Client: My nanobody covers a patch of strands and loops on an OsmC family protein from Luteibacter.

Target: MIDSKPVLIETTGGGAYQVAIAAQGPTFFADEPESVGGLATGPTPYEMLSGALGACTAMTMQMYARRKGLPVSKIQIAVAHSRDPASGRDRFDRQIYIEGPLEPDQTTRLMEIAERCPVGKTLSGGADLTSRRVDAPCGRAHEPPRDCMHEPAMLRTCEEFEATG

Starting nanobody: QVQLQESGGGLVQAGGSLRLSCAASGRTSSISIMGWYRQAPGKERELVATIANRGATKYADSVRGRFTIARDNAKNTVYLQMNSLNPEDTAVYYCNAIGLSPELRRYVKYWGQGTQVTVSS

Computed backbone of the complex, before any changes:
Amino acid sequence: MIDSKPVLIETTGGGAYQVAIAAQGPTFFADEPESVGGLATGPTPYEMLSGALGACTAMTMQMYARRKGLPVSKIQIAVAHSRDPASGRDRFDRQIYIEGPLEPDQTTRLMEIAERCPVGKTLSGGADLTSRRVDAPCGRAHEPPRDCMHEPAMLRTCEEFEATG
Amino acid sequence: QVQLQESGGGLVQAGGSLRLSCAASGRTSSISIMGWYRQAPGKERELVATIANRGATKYADSVRGRFTIARDNAKNTVYLQMNSLNPEDTAVYYCNAIGLSPELRRYVKYWGQGTQVTVSS
């Protein structure tokens, strides 16, 4: 089993909700909006989930475009999250803008692979969630990435998709 | 490194007003929250007010409506306007900031040295 480096989250004490998040790259804050008692010092958890979906979608499309030599100059994605109060089901809607002199079939293929991004599959299929308490802080370990899980998943997605057409 | 310098404390009669200032210097671009805490003799330090970079504020219930926190982002300075002071507001007031350290790749908290506010009856 391949393990990615843990993402560390810690409450800062700066308001009711602010947390610091340490992953690859700069540390950043997450928070809640002022309307519910937060300080809006960073994205909400659902905004981060939307960001993960959108980033994976854009990166997957970009990898495919490079592999096929498609003339894409920009991909922009807006992800909206909503929840049906009756069913409780979450919905993530992706609005995708693709810039470049593409043929219609090339645009169609890009939209098709967008539906196959690895994080999208995780969200739609669900995942196993487990929890355990530990007796010491998890630490502030700062190490180079060992094995990246996302790039190989995108590569496999592109290879499988290319085999279909 | 961020350094915080408080000013504006002093002695004031009940019903009066004071304005505290806290100037941040050093690597201030990483600060997300600044605010004020206070500690009266024999009591624990308590939150008074906080303000985020984008203007969101939070106040302790005991000061709501009497105290106002404001931020001048160009000067990296926060102000606490304290009106309708009563003797229970007597305390050492501490400026606080929460920010990020690229070198440590974590959040950091900074504290000033404190400024005394004394409200006489």
């Amino acid at each position: 089993m391949i393990d990615s480096k843990p993402v560390l989250i810690e409450t800062t004490g700066g308001g009711a909700y602010q947390v610091a998040i340490a992953a690859q790259g700069p540390t950043f804050f997450a928070d809640e909006p002022e309307s519910v008692g937060g300080l809006a010092t960073g994205p909400t958890p659902y905004e981060m989930l939307s960001g993960a979906l959108g980033a994976c979608t854009a990166m997957t499309m970009q990898m495919y475009a490079r592999r096929k030599g498609l003339p894409v100059s920009k991909i922009q994605i807006a992800v909206a999250h909503s929840r049906d109060p009756a069913s409780g089901r979450d919905r993530f809607d992706r609005q995708i803008y693709i810039e470049g002199p593409l043929e219609p079939d090339q645009t169609t293929r890009l939209m098709e692979i967008a539906e196959r991004c690895p994080v999208g599959k995780t969200l739609s299929g669900g995942a196993d969630l487990t929890s355990r308490r530990v007796d010491a802080p998890c630490g502030r370990a700062h190490e180079p990435p060992r094995d990246c899980m996302h790039e190989p998943a995108m590569l496999r997605t592109c290879e499988e998709f290319e085999a279909t057409g | 490194q961020v350094q915080l310098q408080e000013s504006g404390g002093g002695l004031v009669q009940a019903g009066g007003s004071l304005r505290l200032s806290c100037a941040a210097s050093g690597r201030t671009s990483s600060i997300s929250i600044m605010g004020w805490y206070r500690q009266a003799p024999g009591k624990e330090r308590e939150l008074v007010a906080t303000i985020a970079n984008r203007g969101a504020t939070k106040y302790a219930d005991s000061v709501r409506g009497r105290f106002t926190i404001a931020r001048d982002n160009a000067k990296n300075t926060v102000y606490l306007q304290m009106n309708s002071l009563n003797p229970e507001d007597t305390a050492v007031y501490y400026c606080n900031a929460i920010g990020l350290s690229p070198e440590l790749r974590r959040y950091v908290k900074y504290w000033g040295q404190g400024t005394q506010v004394t409200v006489s009856s």

What lies in that patch?

Consultant: The target's E10, A20 and F29 sit on strands, flanked by loops carrying T12, T27, E34 and L39. The binder's CDR3 lies across the strands, while CDR1 and CDR2 approach L39. Numbering is sequential along each chain, with no antibody scheme. All structures and binding changes here are computed, not measured. Each mutant is compared with the template, the best design so far.

Client: How does T50Q/T57H, in CDR2, affect the bound state?

Consultant: It is predicted to stabilise it, so this becomes the template. T50 only grazes the target's L39, whereas the longer Q50 hydrogen-bonds to the backbone of target G13 and G15. H57, like T57, makes little contact. Glutamine is the likelier contributor, though neither mutation is tested alone.

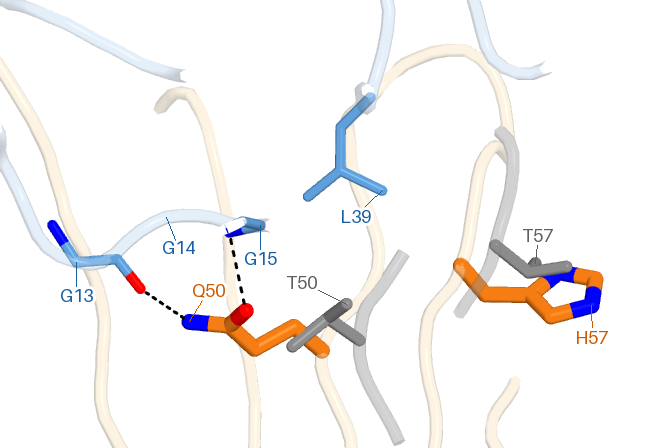
T50Q/T57H near target G13, G15 and L39, with old side chains gray, new ones orange and target residues blue. Each close-up shows one of several predicted models, with close polar atoms joined by dashes; the text counts only contacts that most of the models share.

Client: Would I33L/R105I compromise the binder's hold?

Consultant: Yes, the predicted hold loosens. In CDR1, L33 keeps isoleucine's contacts with target G14, L39 and T41. In CDR3, I105 cannot make arginine's side-chain hydrogen bonds to the backbone of target A23 and G25, and the binder's Q50 also loses its bond to G13. Either mutation could be responsible.

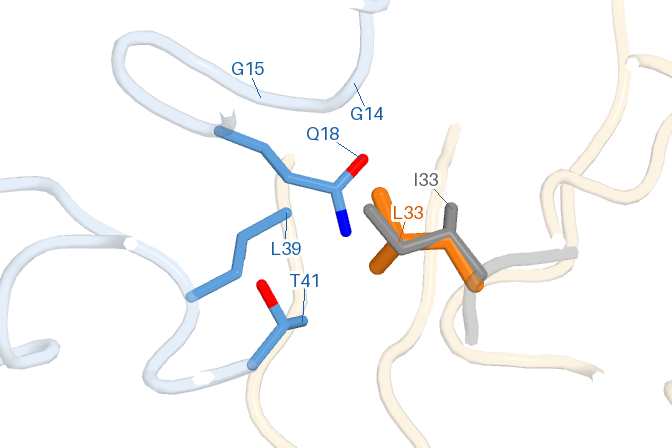
I33L beside target G14, L39 and T41.

Client: Does I98V, in CDR3, give better affinity than the template?

Consultant: No, far poorer predicted affinity. I98 rests against the target's F29, and with valine no reliable binding arrangement emerges. Losing just a methyl group may leave that aromatic ring poorly covered, but there are no new contacts to check this against.

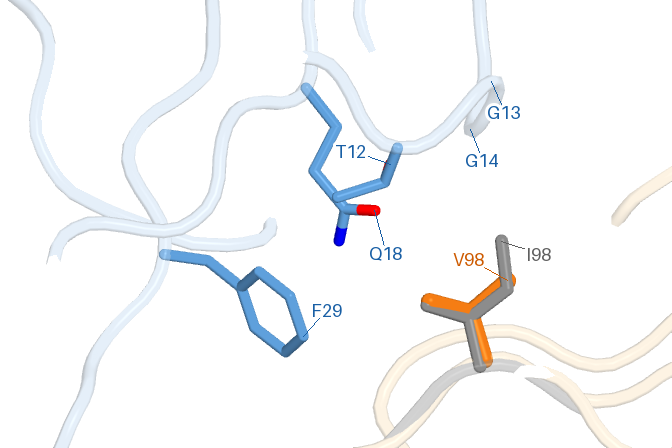
I98V near target T12, Q18 and F29.

Client: Does L100I/R106W, both in CDR3, improve or worsen binding?

Consultant: It improves predicted binding and becomes the template. R106 forms a salt bridge with target E10 but sits near the like-charged R140. W106 instead spreads over target L8, E10, A20, I21, A22 and T27, while I100 keeps leucine's contacts with T27 and F29. Covering this largely nonpolar patch plausibly outweighs the lost salt bridge and the binder's R105 letting go of A23 and G25, though the mutations aren't separated.

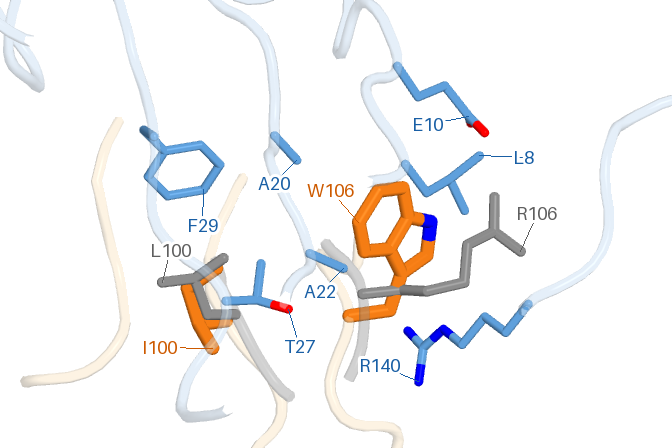
L100I/R106W with target L8, E10, A20, A22, T27, F29 and R140.

Client: What does A56R/I100Q do to the strength of the complex?

Consultant: It weakens it, by prediction. In CDR2, R56 adds a salt bridge to target E34, although the neighbouring H57 loses a backbone bond to that residue. Q100 keeps isoleucine's contacts and hydrogen-bonds to the target's T27 backbone. The contacts don't readily explain the decline; perhaps the new polar groups pay too much to shed water.

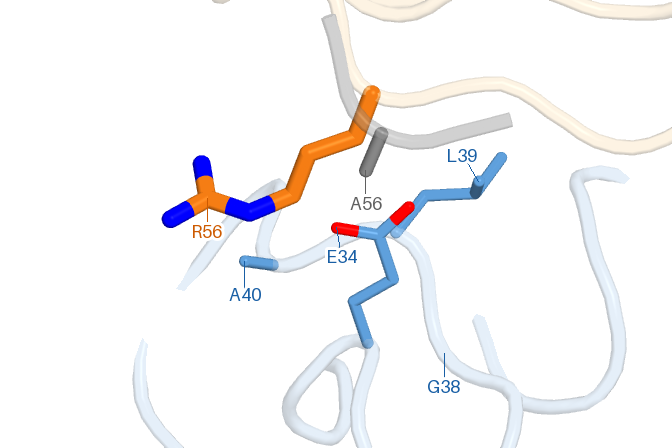
A56R beside target E34, L39 and A40.

Client: How would you characterise the impact of H57Y/G99D?

Consultant: The modelled bound state is essentially unaltered, so the template stays. Y57 lacks histidine's backbone bond to target E34, and D99 in CDR3 only brushes F29, as glycine does. Small gains elsewhere, including the binder's I100 reaching target F28, may compensate.

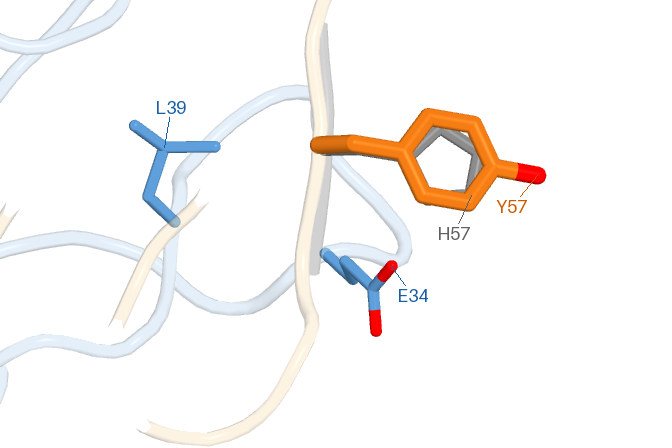
H57Y near target E34 and L39.

Client: Is I100Y/W106S likely to compromise the hold?

Consultant: Yes, severely: the prediction finds no dependable way for this mutant to dock. Serine is too small to cover tryptophan's strand patch, and tyrosine may be too bulky for isoleucine's place against target T27 and F29. Both explanations are inferences.

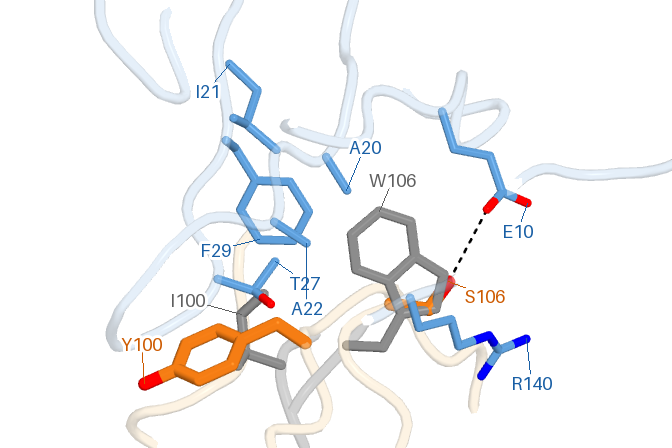
I100Y/W106S with target E10, A20, A22, T27 and F29.

Client: Does Y107Q, in CDR3, raise affinity?

Consultant: No, expected affinity is poorer. Y107 hydrogen-bonds to target E10 and lies against E10, T12, A20 and F29. Glutamine keeps that bond and adds another to the T11 backbone, but loses the packing against E10 and F29. That suggests the ring supplies something hydrogen bonds can't replace.

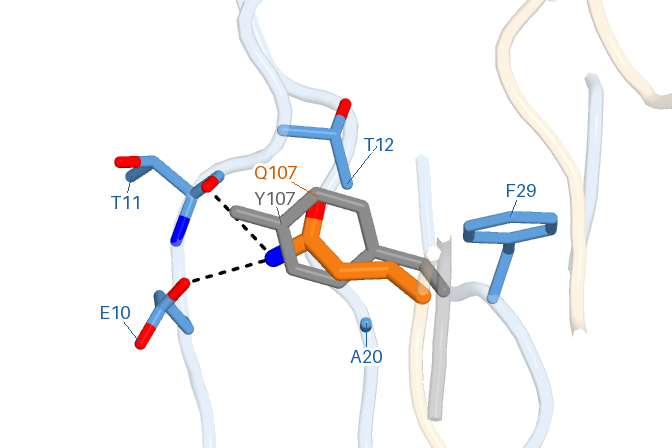
Y107Q among target E10, T11, T12, A20 and F29.

Client: Is binding better or worse with E103L/W106S?

Consultant: Worse, as modelled. CDR3 position 103 has no persistent target contact as either glutamate or leucine. S106 merely skims target T27, abandoning the patch from L8 to A22 that tryptophan covers, so it is the likelier cause.

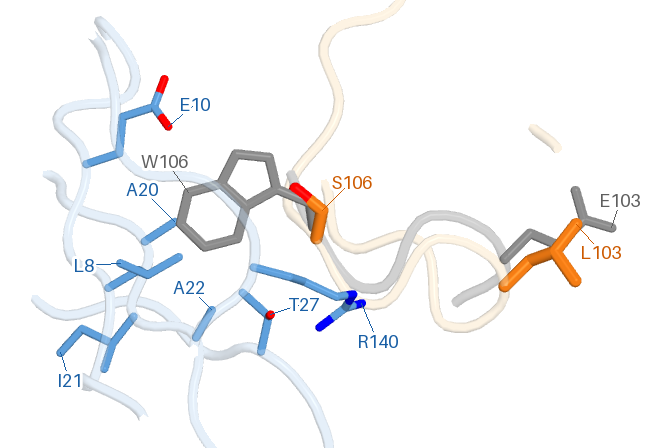
E103L/W106S with target L8, E10, A20, A22 and T27.

Client: What does R105N do to the complex?

Consultant: It is predicted to strengthen it, and becomes the template. By now R105 bonds only through its backbone, to target T27 and R140. N105 keeps the T27 link, sits against P26, and uses its amide to bond to T27 and the backbone of G25 and T27. The binder's Y107 also gains a bond to the target's T11 backbone. A short polar side chain seems well matched to this loop.

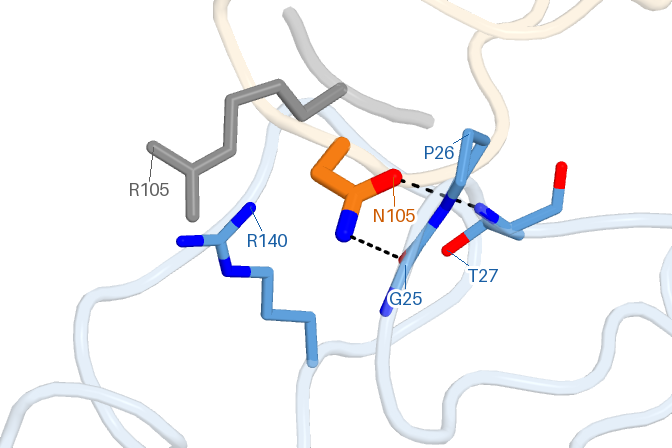
R105N beside target G25, P26, T27 and R140.

Client: What is the impact of L104I on the bound state?

Consultant: Little or none is predicted, and L104 stays. This CDR3 leucine bonds through its backbone to target R140, which isoleucine only grazes. That bond appears dispensable.

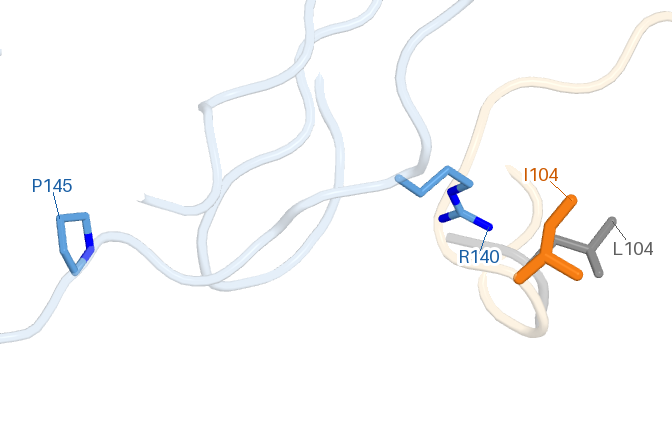
L104I near target R140 and P145.

Client: Would Q50L/W106K loosen the hold?

Consultant: Yes, according to the prediction. L50 trades glutamine's bond to the target's G15 backbone for contact with L39. K106 hardly reaches T27 and forms no salt bridge with E10, giving up tryptophan's broad footprint, which here includes target R140 and P145. Both losses may count.

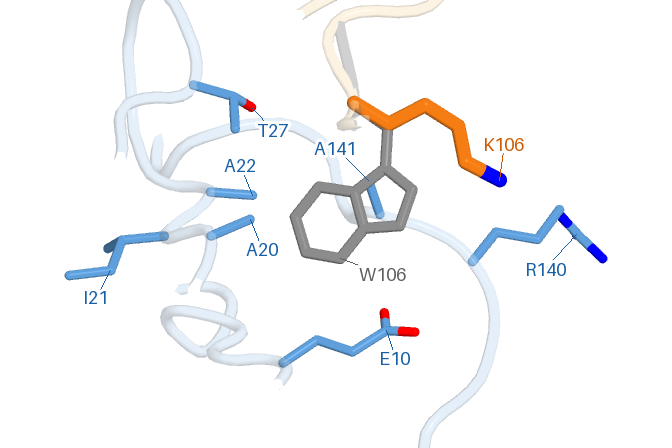
W106K with target E10, A20, A22, T27 and R140.

Client: Does N105L/Y107N beat the template on affinity?

Consultant: No, computed affinity is far poorer. L105 retains only its backbone bond to target T27, having no amide to engage the loop. N107 still touches target T12 and A20 but loses E10, T11 and F29. Disrupting these neighbouring anchors together may explain the size of the drop.

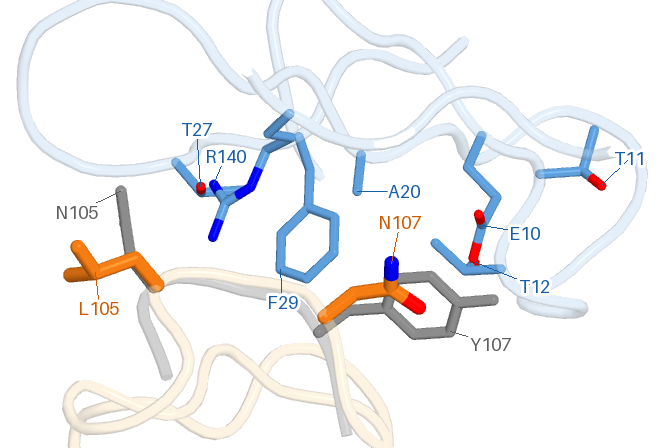
N105L/Y107N with target E10, T11, T12, A20, T27 and F29.

Client: Can you tell me whether G99P/I100V helps or harms binding?

Consultant: It greatly worsens predicted binding, and the contacts don't show why. P99 stays marginal to target F29, and V100 still meets T27 and F29. Proline might constrain CDR3 awkwardly, or valine might fill its space less well.

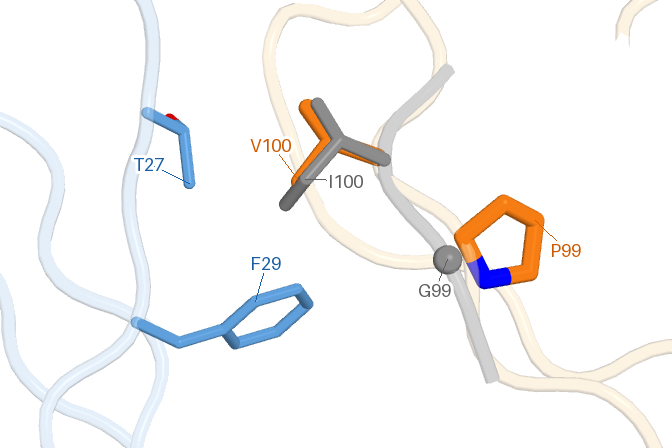
G99P/I100V beside target T27 and F29.

Client: How does I100Y/Y107F change the strength of the complex?

Consultant: The modelled complex is much weaker. F107 preserves the ring's packing but, lacking the hydroxyl, loses the bonds to target E10 and T11. Y100 keeps T27 but loses F29, as does the binder's I98. Uncovering F29 and losing those bonds could both contribute.

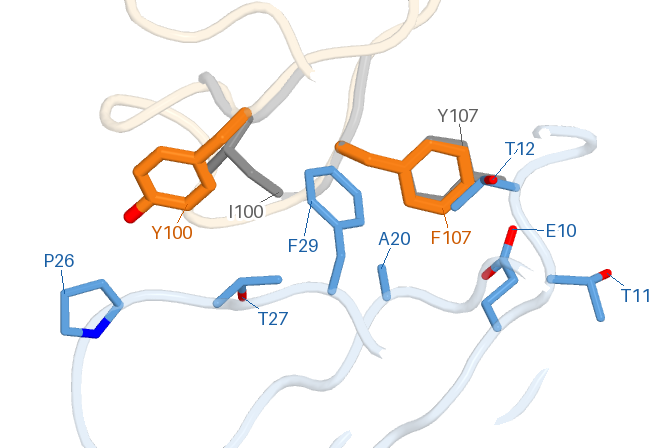
I100Y/Y107F with target E10, T11, T27 and F29.

Client: How does the bound state respond to N105Y?

Consultant: It is predicted to be destabilised. Tyrosine keeps the backbone link to target T27 but loses asparagine's side-chain bonds and its contact with P26. The ring probably holds its polar group too far out for this loop.

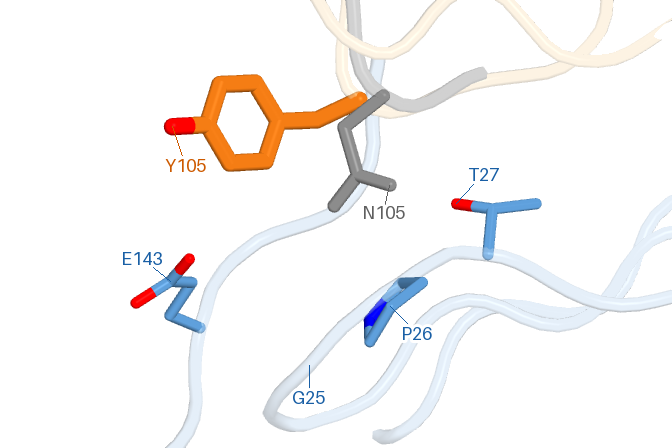
N105Y beside target G25, P26 and T27.

Client: Would K109R, in CDR3, compromise the hold?

Consultant: Unlikely; the predicted hold is about the same, and K109 stays. Lysine bonds to the target's T12 backbone, while arginine just brushes T12 and G13. That bond seems to add little.

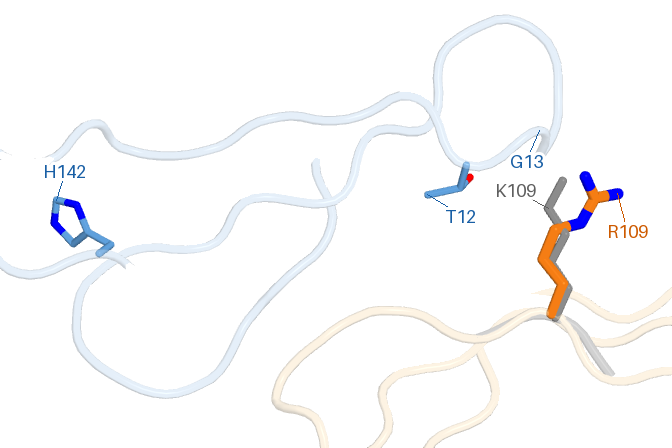
K109R near target T12, G13 and H142.

Client: Does I98E give better affinity?

Consultant: No, predicted affinity is poorer. Glutamate makes only glancing contact with target F29, and bonds from the binder's S32 to target Q18 and from Y107 to T11 disappear. Since valine also fares badly, isoleucine's size seems to matter along with its nonpolar character.

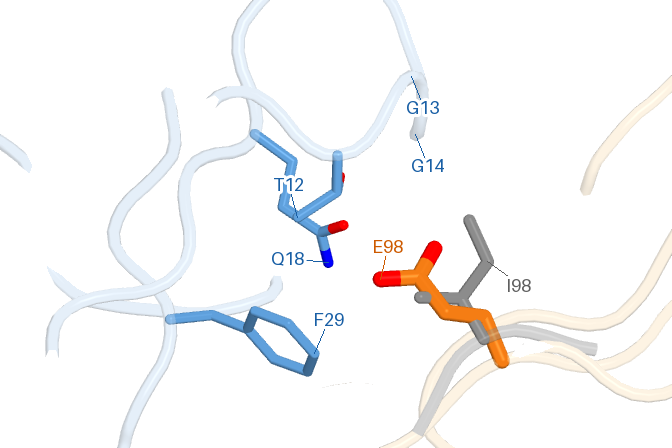
I98E near target T12, G14, Q18 and F29.

Client: Which design comes out best overall?

Consultant: The one carrying T50Q/T57H/L100I/R105N/R106W. Its predicted binding is far better than the starting nanobody's, with moderate confidence in the interface.

Final nanobody: QVQLQESGGGLVQAGGSLRLSCAASGRTSSISIMGWYRQAPGKERELVAQIANRGAHKYADSVRGRFTIARDNAKNTVYLQMNSLNPEDTAVYYCNAIGISPELNWYVKYWGQGTQVTVSS

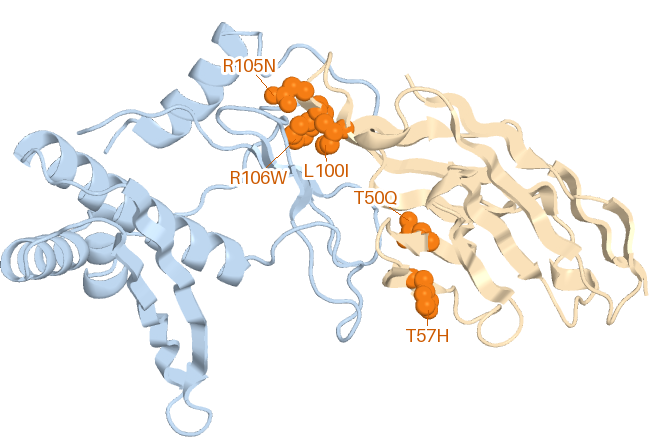
The final complex, with the target pale blue, the binder pale orange and side chains that differ from the start as orange spheres.

Client: So what does this target want from a binder?

Consultant: The predictions favor a CDR3 that covers the strands with nonpolar side chains and meets their edges with hydrogen bonds. Single mutations support isoleucine at 98 against target F29, asparagine at 105 along the G25 to T27 loop, and tyrosine at 107 between E10 and F29. Paired mutations point, less directly, to tryptophan at 106 over L8, A20 and A22, a medium-sized aliphatic residue such as isoleucine at 100, and glutamine at 50 reaching the G15 backbone. Binder positions 57, 104 and 109 tolerate the substitutions tried.

The predictions argue against shrinking or charging 98, putting bulky or nonpolar residues at 105, and giving up the rings at 106 or 107. Tyrosine at 100 and the G99P/I100V pair also look poor. Extra polar contacts don't ensure better predicted binding, particularly when they displace packing.